# Fitting a helical minibinder to a tetratricopeptide repeat protein

This site mixes two kinds of chemistry. Leucines, alanines and a tyrosine offer a largely nonpolar surface, while charged and polar side chains lie around it. A binder has to cover the first without crowding it, and accommodate the second without stranding a charge away from water.

The target is a tetratricopeptide repeat protein from Nostoc sp., possibly just one domain of it: MKQKPDDVVAYVRLAKLLSDQNKTEAALALFQQALKIEPSVQIYTDLGMWLLDIQKPEEAIAAFQEALRLNPGHQNAAQAFNKLQHNSHDR

The starting design is a minibinder of 90 residues: SKLIKLGKSTLDAIEAAEDLLKKERKKSDNKKEVDKYLKELAKHKKAAKKALKKLEKDDDLSDDDKKKAKKAFDKALKFIGKVLHFIFNN

Structure prediction before any mutation:
């Protein structure tokens, strides 16, 4: 399967436009389409950050966990994951 | 259901891709090429609307009809990738 980063980035760009229109399920479908093409640390991290923006922290945790599974040393995903775990315990 | 959610999401994505193509048409010297993409996208929109309407009306659709509906949604999402590739590489 030949995949280019520009193609995957285009799906994420459209997902963010759909999210700005409050069409969050459509945005999620496009993130999932991007992940079908290139399951990458960056896309899972972008998905996790986006899920936080739409106030779905449990789903964001799952996305960050997938990013860390691919690269355990990824600082942005690790920092976001740790913050979410601490916030969950404080409640 | 999951398949109805996919259909609604696909239509929303098609409409967003249409809006991007219309914006591209305004600034592009390639209006004929944009119109070709808009025409093909309209065919996908029609097929997805028909499939979604069937899913919403019938609790007891066959597995074959559900597969056809999913295929129509997946084809539309794949074609949207071609539309976005055209827009962002122009």
């Amino acid at each position: 399967m030949k995949q280019k980063p520009d193609d995957v980035v285009a799906y994420v760009r459209l997902a963010k436009l759909l999210s700005d229109q409050n069409k969050t399920e459509a945005a999620l479908a496009l993130f999932q389409q991007a992940l079908k093409i290139e399951p990458s640390v960056q896309i899972y991290t972008d998905l996790g950050m986006w899920l936080l923006d739409i106030q779905k922290p449990e789903e964001a945790i799952a996305a960050f966990q997938e990013a860390l599974r691919l690269n355990p040393g990824h600082q942005n995903a690790a920092q976001a994951f740790n913050k979410l775990q601490h916030n969950s315990h404080d409640r | 259901s999951k398949l109805i959610k996919l259909g609604k999401s696909t239509l929303d994505a098609i409409e967003a891709a249409e809006d991007l193509l219309k914006k591209e048409r305004k600034k592009s010297d390639n209006k004929k090429e944009v119109d070709k993409y808009l025409k093909e996208l309209a065919k996908h929109k029609k097929a997805a609307k028909k499939a979604l309407k069937k899913l919403e009306k019938d609790d007891d659709l066959s597995d074959d009809d559900k597969k056809k509906a999913k295929k129509a949604f997946d084809k539309a999402l794949k074609f949207i990738g071609k539309v976005l590739h055209f827009i962002f590489n122009n």

All structures and binding outcomes here are computed predictions, not measurements. The binder meets the target through helices 1 and 3. Each step alters the parent, meaning the best design so far, and is compared with it. Substitutions always refer to the binder.

## Step 1: K5R

Binder K5, in helix 1, has no steady contact with the target. Under K5R, the interface is predicted to become neither stronger nor weaker, so the parent stays.

The arginine only grazes target E25. Elsewhere, binder L77 gains contact with target Q33, while binder E15 loses its salt bridge to target K23. Exchanging one positive side chain for another at the rim seems to matter little.

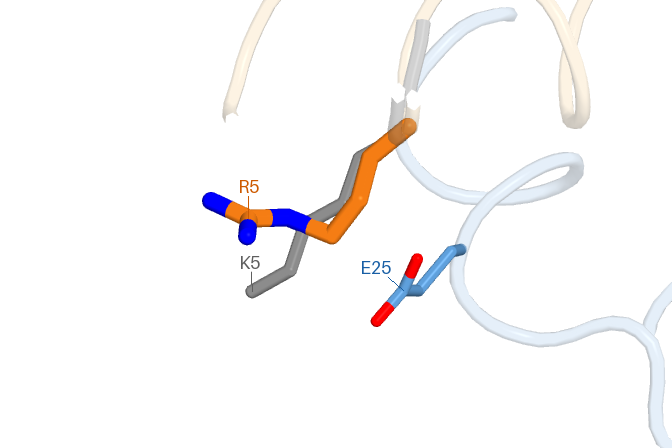
K5R near target E25, with the old side chain in gray, the new one in orange and target residues in blue. Only one of the repeated predictions is pictured each time, with dashes for its possible hydrogen bonds; the text counts only contacts that most of the models share.

## Step 2: A13I

Binder A13, in helix 1, rests against target L30. Relative to the parent, A13I probably binds far better, and it becomes the new parent.

Isoleucine keeps L30 and also reaches target A26. The larger hydrocarbon likely fills nonpolar space that a methyl group leaves open. The predicted gain comes even though binder D12 loses contact with A26 and binder E15 loses its salt bridge to target K23.

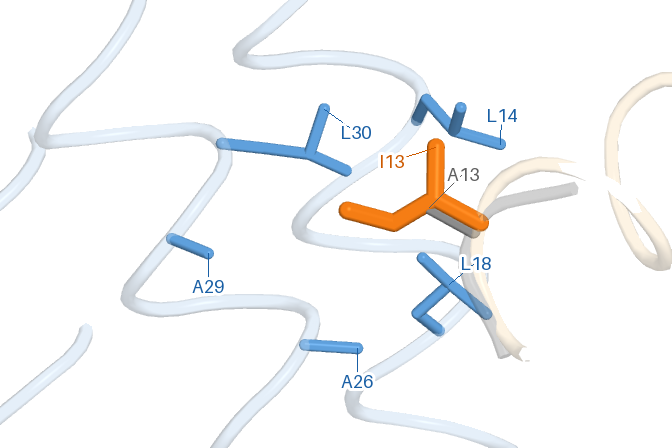
A13I among target L14, L18, A26, A29 and L30.

## Step 3: S9N and D19S

Both positions are in helix 1, where binder S9 touches target A26 and binder D19 has no steady partner. Think of the pair as a predicted downgrade to binding; it is set aside.

Asparagine touches target E25 as well as A26, and S19 stays out of contact. The backbone hydrogen bond from binder L77 to target Y11 disappears. A longer side chain at 9 may shift the fit, though D19S could share the blame.

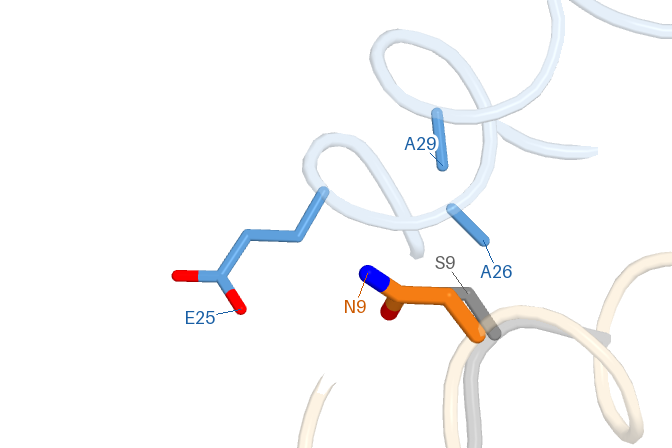
S9N beside target E25, A26 and A29.

## Step 4: F88Q

Binder F88, near the end of helix 3, lies against target A10 and R13. Carrying F88Q, the modelled complex appears less stable than the parent, which is retained.

Glutamine only brushes target D6 and A10. A phenyl ring offers a broad face to an alanine methyl and the long stem of an arginine, and a flexible, polar amide probably cannot replace it.

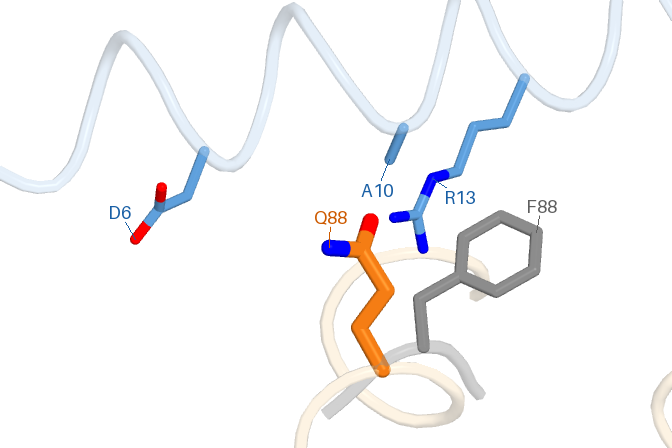
F88Q with target D6, A10 and R13.

## Step 5: I80L and G81V

In helix 3, binder I80 lightly touches target Y11 and L14, and the backbone of binder G81 hydrogen-bonds to Y11. If the binder takes on both substitutions, its engagement with the target will likely be severely impaired. Neither is kept.

The variant cannot be placed reliably on the target. Glycine lets a helix approach its partner very closely, so a branched valine may obstruct Y11, but the effect of I80L cannot be separated out.

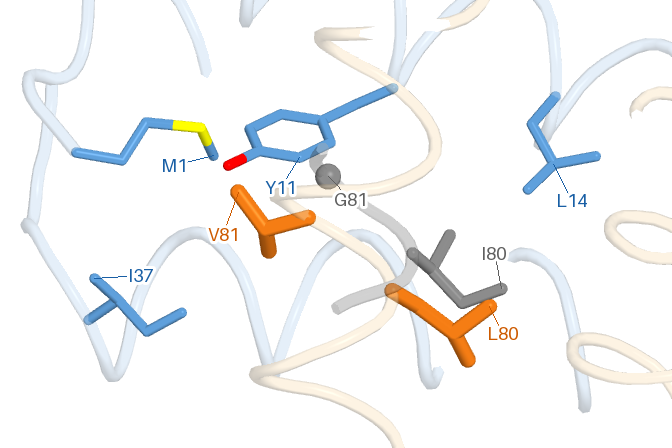
G81V and I80L with target M1, Y11, L14 and I37.

## Step 6: L77A and F88H

Along helix 3, binder L77 makes a backbone hydrogen bond to target Y11, and binder F88 covers target A10 and R13. Basically, this pair pushes predicted binding downward, and the parent stands.

The binder shifts position. Its A77 touches target Q33, its H88 meets target D7 and V9, and its A16 gains target L14, but binder G81 loses its hydrogen bond to Y11. Removing nonpolar bulk at two points may unseat the helix.

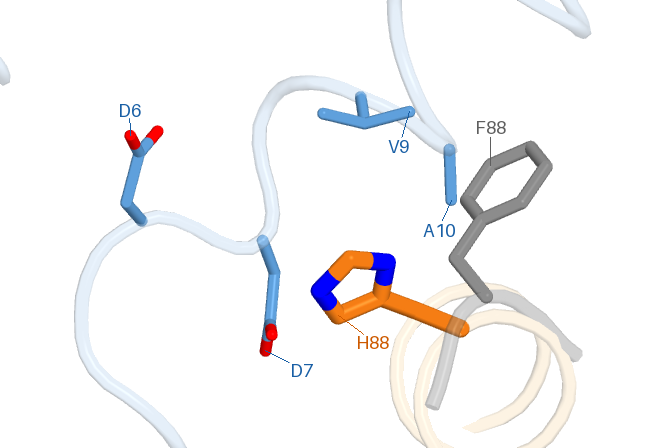
F88H with target D6, D7, V9 and A10, the old binder laid onto the new pose.

## Step 7: S9I and G81L

Binder S9 touches target A26 from helix 1, while binder G81 bonds to target Y11 from helix 3. Under these substitutions, the interface is expected to become much weaker, so both are dropped.

The pose moves, with binder I9 against target E25, A26 and A29, and binder L81 against target Y11, A34 and I37. Binder L77 loses its hydrogen bond to Y11. New contacts need not mean a better fit: either larger side chain could be displacing its helix.

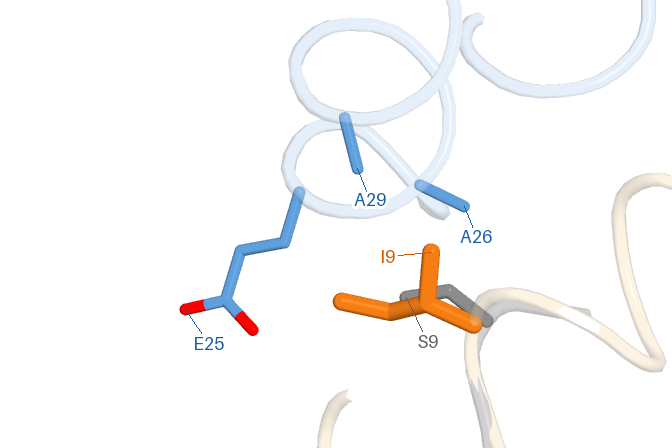
S9I next to target E25, A26 and A29.

## Step 8: D12L and F88L

Binder D12, in helix 1, lies against target K23 and forms a salt bridge with it; binder F88 meets target A10 and R13. Relative to the parent, this variant probably binds far worse, and it is not carried forward.

No trustworthy pose emerges. Leucine can supply neither the charge at 12 nor the flat ring at 88, and either loss, or both, might account for the result.

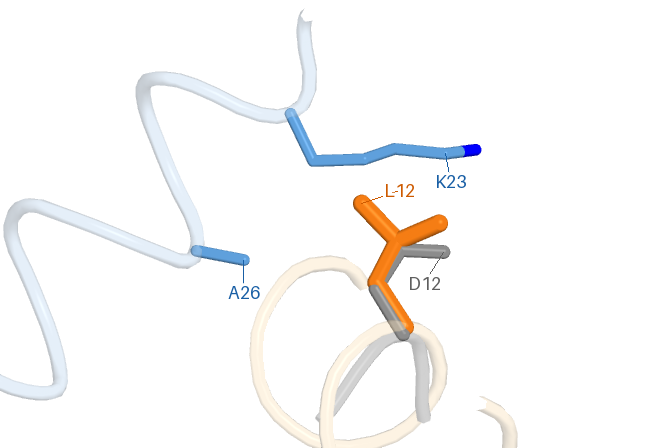
D12L near target K23 and A26, with the variant laid onto the earlier design's pose.

## Step 9: D64K

Binder D64, early in helix 3, makes no steady target contact. Think of D64K as neutral for predicted binding; the parent is unchanged.

The lysine finds no partner either, which likely explains why reversing the charge is tolerated. Binder S9 gains a hydrogen bond to the backbone of target E25 and binder I80 settles against target Y11, without a clear benefit.

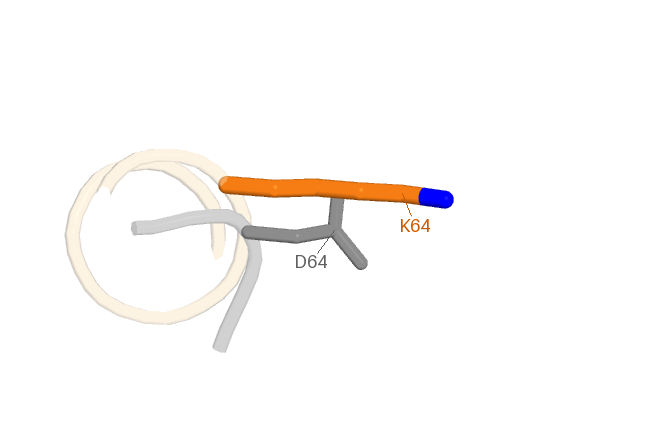
D64K, with no target residue close enough to be drawn.

## Step 10: A16V and G81R

Binder A16, in helix 1, touches target L18, and binder G81 has its backbone bond to target Y11. Carrying both substitutions, the predicted complex appears far less stable than the parent, and they are discarded.

The binder's placement becomes uncertain. Each substitution enlarges a small residue close to the target, so crowding is plausible, though it cannot be assigned to one position.

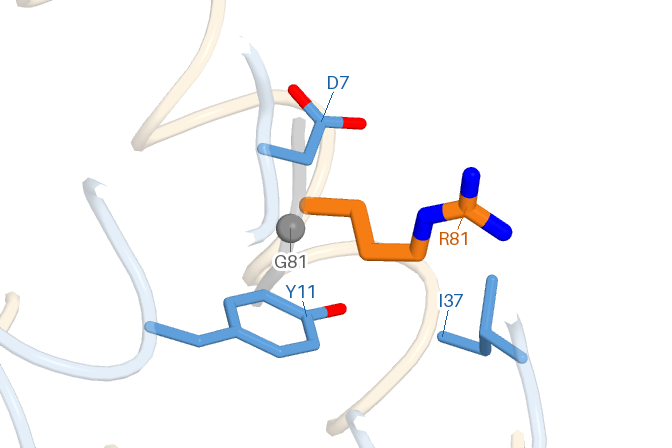
G81R with target D7, Y11 and I37.

## Step 11: L20F

Binder L20, in helix 1, contacts target L17. If the binder takes on L20F, its engagement will likely be greatly impaired, so leucine stays.

Phenylalanine still touches L17, but binder L77 loses its hydrogen bond to target Y11. The rigid ring may alter how the whole binder sits, although the local contacts do not explain so large an effect.

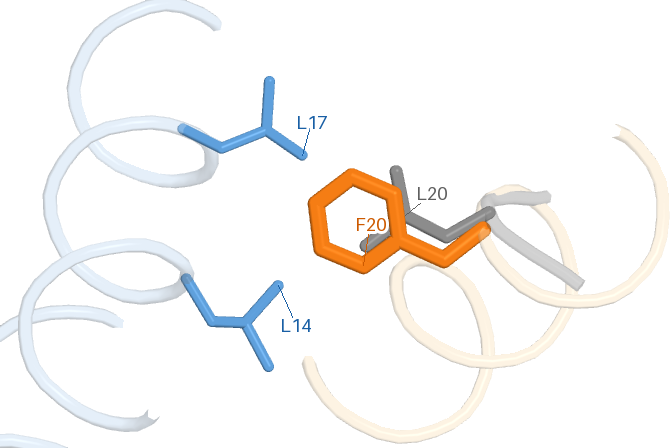
L20F beside target L14 and L17.

## Step 12: S9A and K82P

Binder S9 touches target A26, and binder K82, in helix 3, has no steady contact. Basically, the pair pushes predicted binding upward, and it joins A13I in the new parent.

Alanine keeps the A26 contact, while proline just grazes target M1 and D7. Binder K78 gains a backbone hydrogen bond to target Y11, and binder H85 now lies against target D6. Alanine suits a helix and a nonpolar neighbour. Proline usually disrupts a helix, but here it might bend one usefully. Neither can be credited alone.

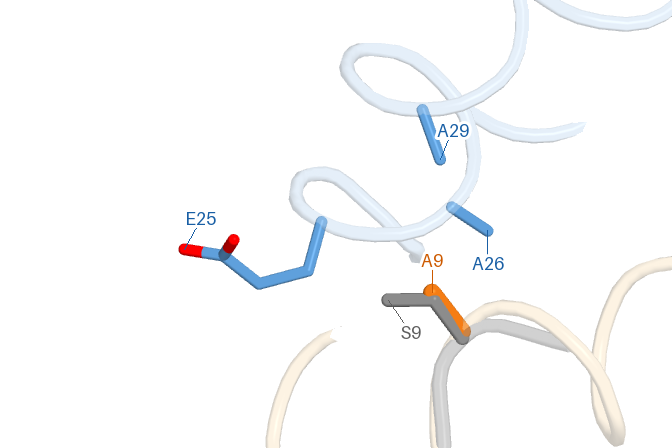
S9A with target E25, A26 and A29.

## Step 13: K71S and K78L

In helix 3, binder K71 has no steady partner, while binder K78 touches target Q3 and makes backbone hydrogen bonds to target Q3 and Y11. Under this pair, the interface is predicted to be about as strong as before, and the parent remains.

Serine makes no steady contact, leucine preserves all those of K78, and binder F79 picks up target M1. Backbone bonds do not need a lysine side chain, which probably explains the tolerance.

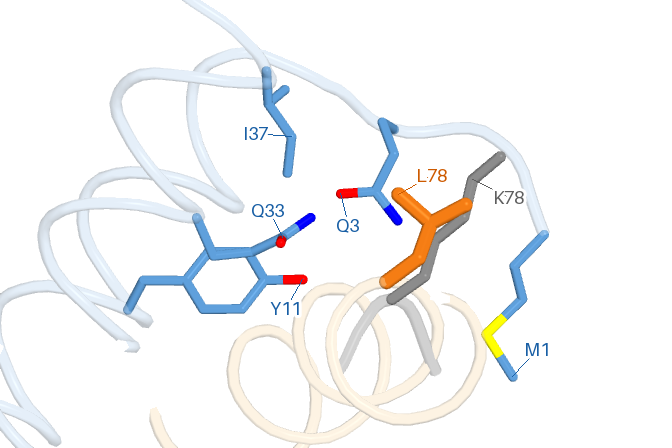
K78L among target M1, Q3, Y11, Q33 and I37.

## Step 14: L20I and G81W

In this parent, binder L20 only skims target L14, and binder G81 still bonds to target Y11. Relative to the parent, the double substitution probably binds far worse and is set aside.

Isoleucine lightly touches target L14 and L17, and tryptophan lies against target D7 and Y11. Binder K78 loses its bond to Y11, and binder H85 loses target D6. The indole may wedge helix 3 away, though L20I could contribute.

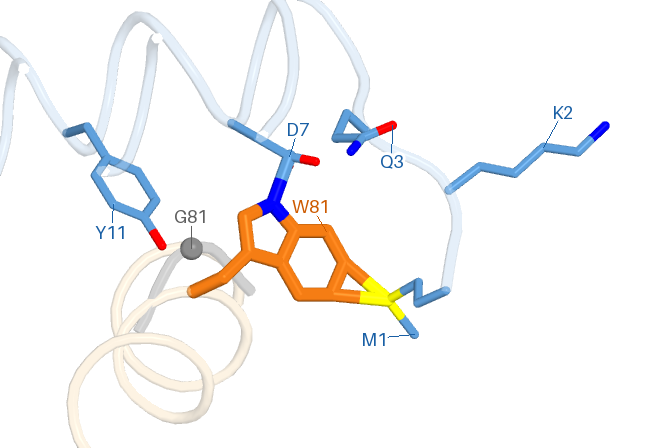
G81W with target M1, K2, Q3, D7 and Y11.

## Step 15: L77W and G81H

Binder L77 and G81 both make backbone hydrogen bonds to target Y11, and L77 also touches target Q33. Think of this pair as a downgrade to predicted binding; it is not kept.

Tryptophan spreads over target A29, L30 and Q33. Histidine touches target Q3, D7 and Y11, hydrogen-bonding to the last. Binder H85 gains a bond to D7, and binder K70 moves away from the like charge of target K36. However, binder I13 loses target A26 and binder K78 loses its Y11 bond. The two rings seem to make their contacts at the expense of the existing fit.

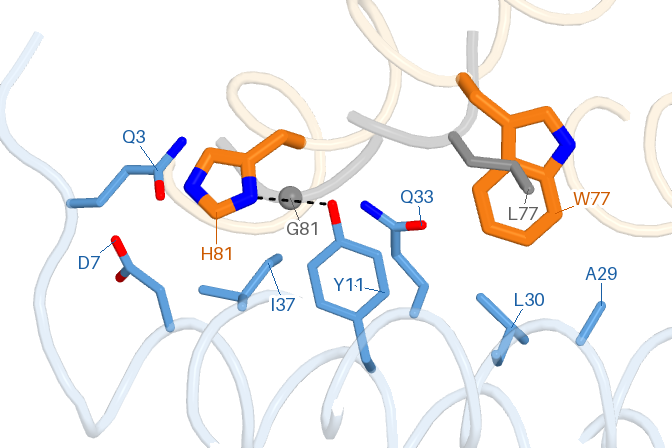
G81H and L77W with target Q3, D7, Y11, A29, L30, Q33 and I37.

## Step 16: K5R

Binder K5 now makes glancing contact with target E25. Carrying K5R, the modelled complex appears as stable as the parent, so lysine is retained.

Arginine makes the same faint contact. As in step 1, nearby opposite charges do not produce a steady salt bridge, perhaps because both remain surrounded by water.

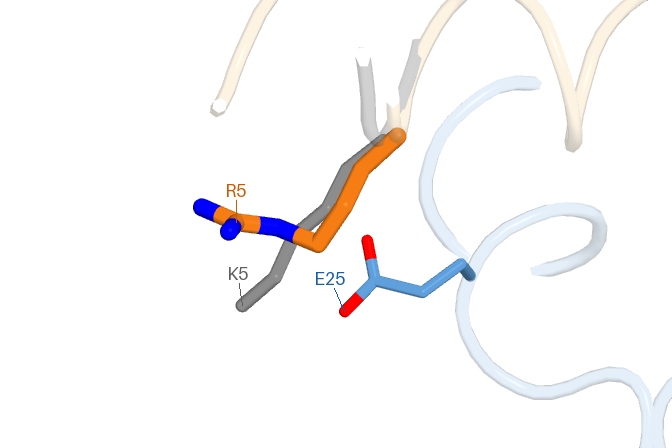
K5R close to target E25.

## Step 17: N30D

Binder N30 sits in a loop and has no steady target contact. If the binder takes on N30D, its engagement will likely be preserved, and the parent stays as it is.

Aspartate also stays clear of the target, so its added charge presumably has little to act on.

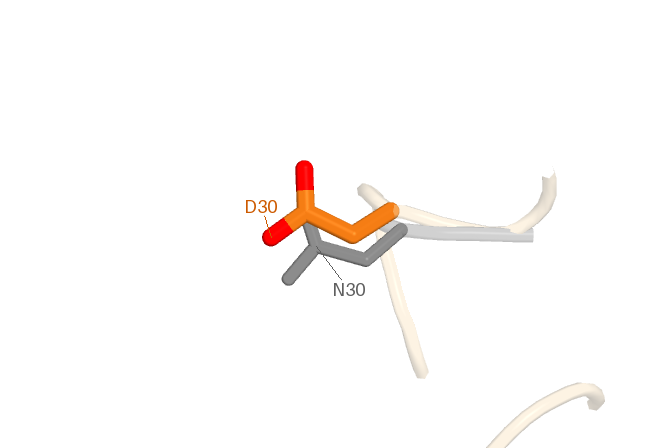
N30D, with no target residue near enough to show.

## Step 18: D12Y

Binder D12 touches target K23 and forms a salt bridge with it. Basically, D12Y pushes predicted binding downward, so aspartate stays.

Tyrosine lies against target L18 and K23 and hydrogen-bonds to target Q21, while binder H85 gains a bond to target D6. The salt bridge is gone, however, and binder A16 loses L18. Together with step 8, this suggests that the charge pair is worth more than added bulk.

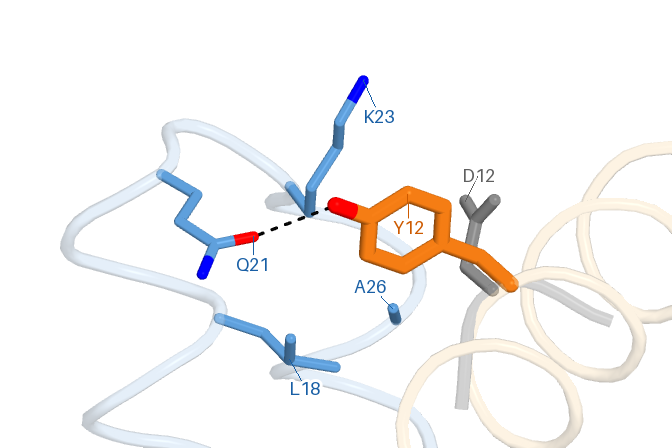
D12Y among target L18, Q21, K23 and A26.

## Step 19: A9H

Binder A9 rests against target A26. Under A9H, the interface is predicted to become much weaker, and alanine is kept.

Histidine touches target E25 and A26 and hydrogen-bonds to E25, but binder A16 loses target L18. The ring probably props helix 1 away from the surface. This single substitution supports the hint from asparagine and isoleucine that position 9 has little room.

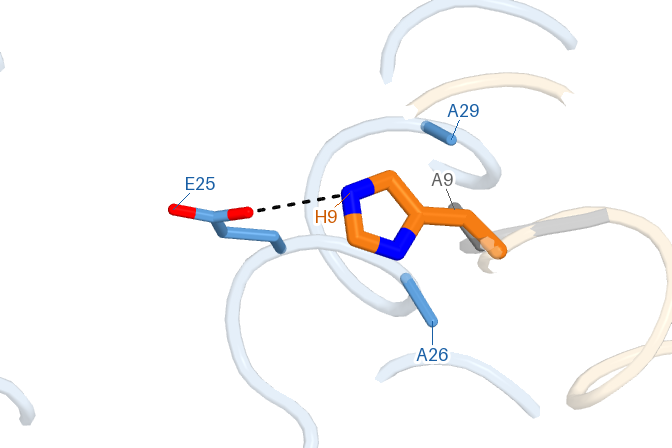
A9H beside target E25, A26 and A29.

## The resulting design

The best design overall comes from step 12 and carries S9A, A13I and K82P. It is predicted to bind far better than the starting design, and its interface is modelled with confidence.

Its sequence is: SKLIKLGKATLDIIEAAEDLLKKERKKSDNKKEVDKYLKELAKHKKAAKKALKKLEKDDDLSDDDKKKAKKAFDKALKFIGPVLHFIFNN

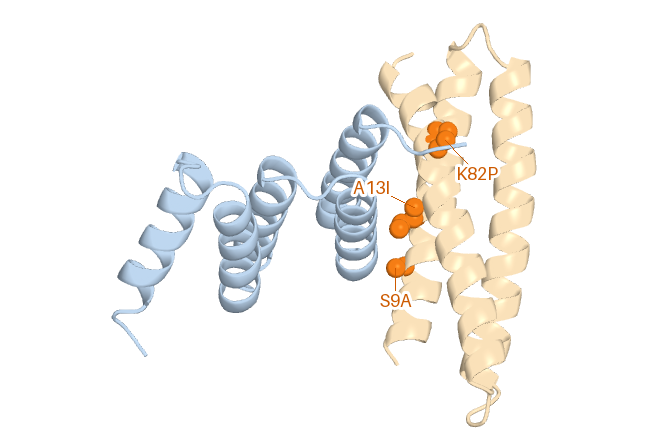
The whole final complex, with the target in pale blue, the binder in pale orange and the side chains that differ from the start as orange spheres.

## What this target wants from a binder

On helix 1, the predictions favor a substantial nonpolar side chain at 13, where isoleucine covers target A26 and L30 and gives the clearest single gain. They favor a small residue at 9, an aspartate at 12 to pair with target K23, and leucine over phenylalanine at 20. Binder A16 supplies the contact with target L18.

On helix 3, the modelled interface centres on target Y11, which hydrogen-bonds to the backbone of binder L77, K78 and G81 and touches binder I80 and L84. Glycine appears best at 81: every replacement fares worse, although each comes with a second substitution. Phenylalanine is favored at 88, against target A10, R13 and L17. Binder D74 adds a salt bridge to target K36, and proline at 82 is supported only in combination with S9A.

The substitutions tried at binder positions 5, 30, 64, 71 and 78 make little predicted difference. The predictions argue against adding bulk at 9 or 81, removing the charge at 12, and giving up the phenyl ring at 88. Above all, they disfavor new contacts that disturb the close fit around target Y11 and L18.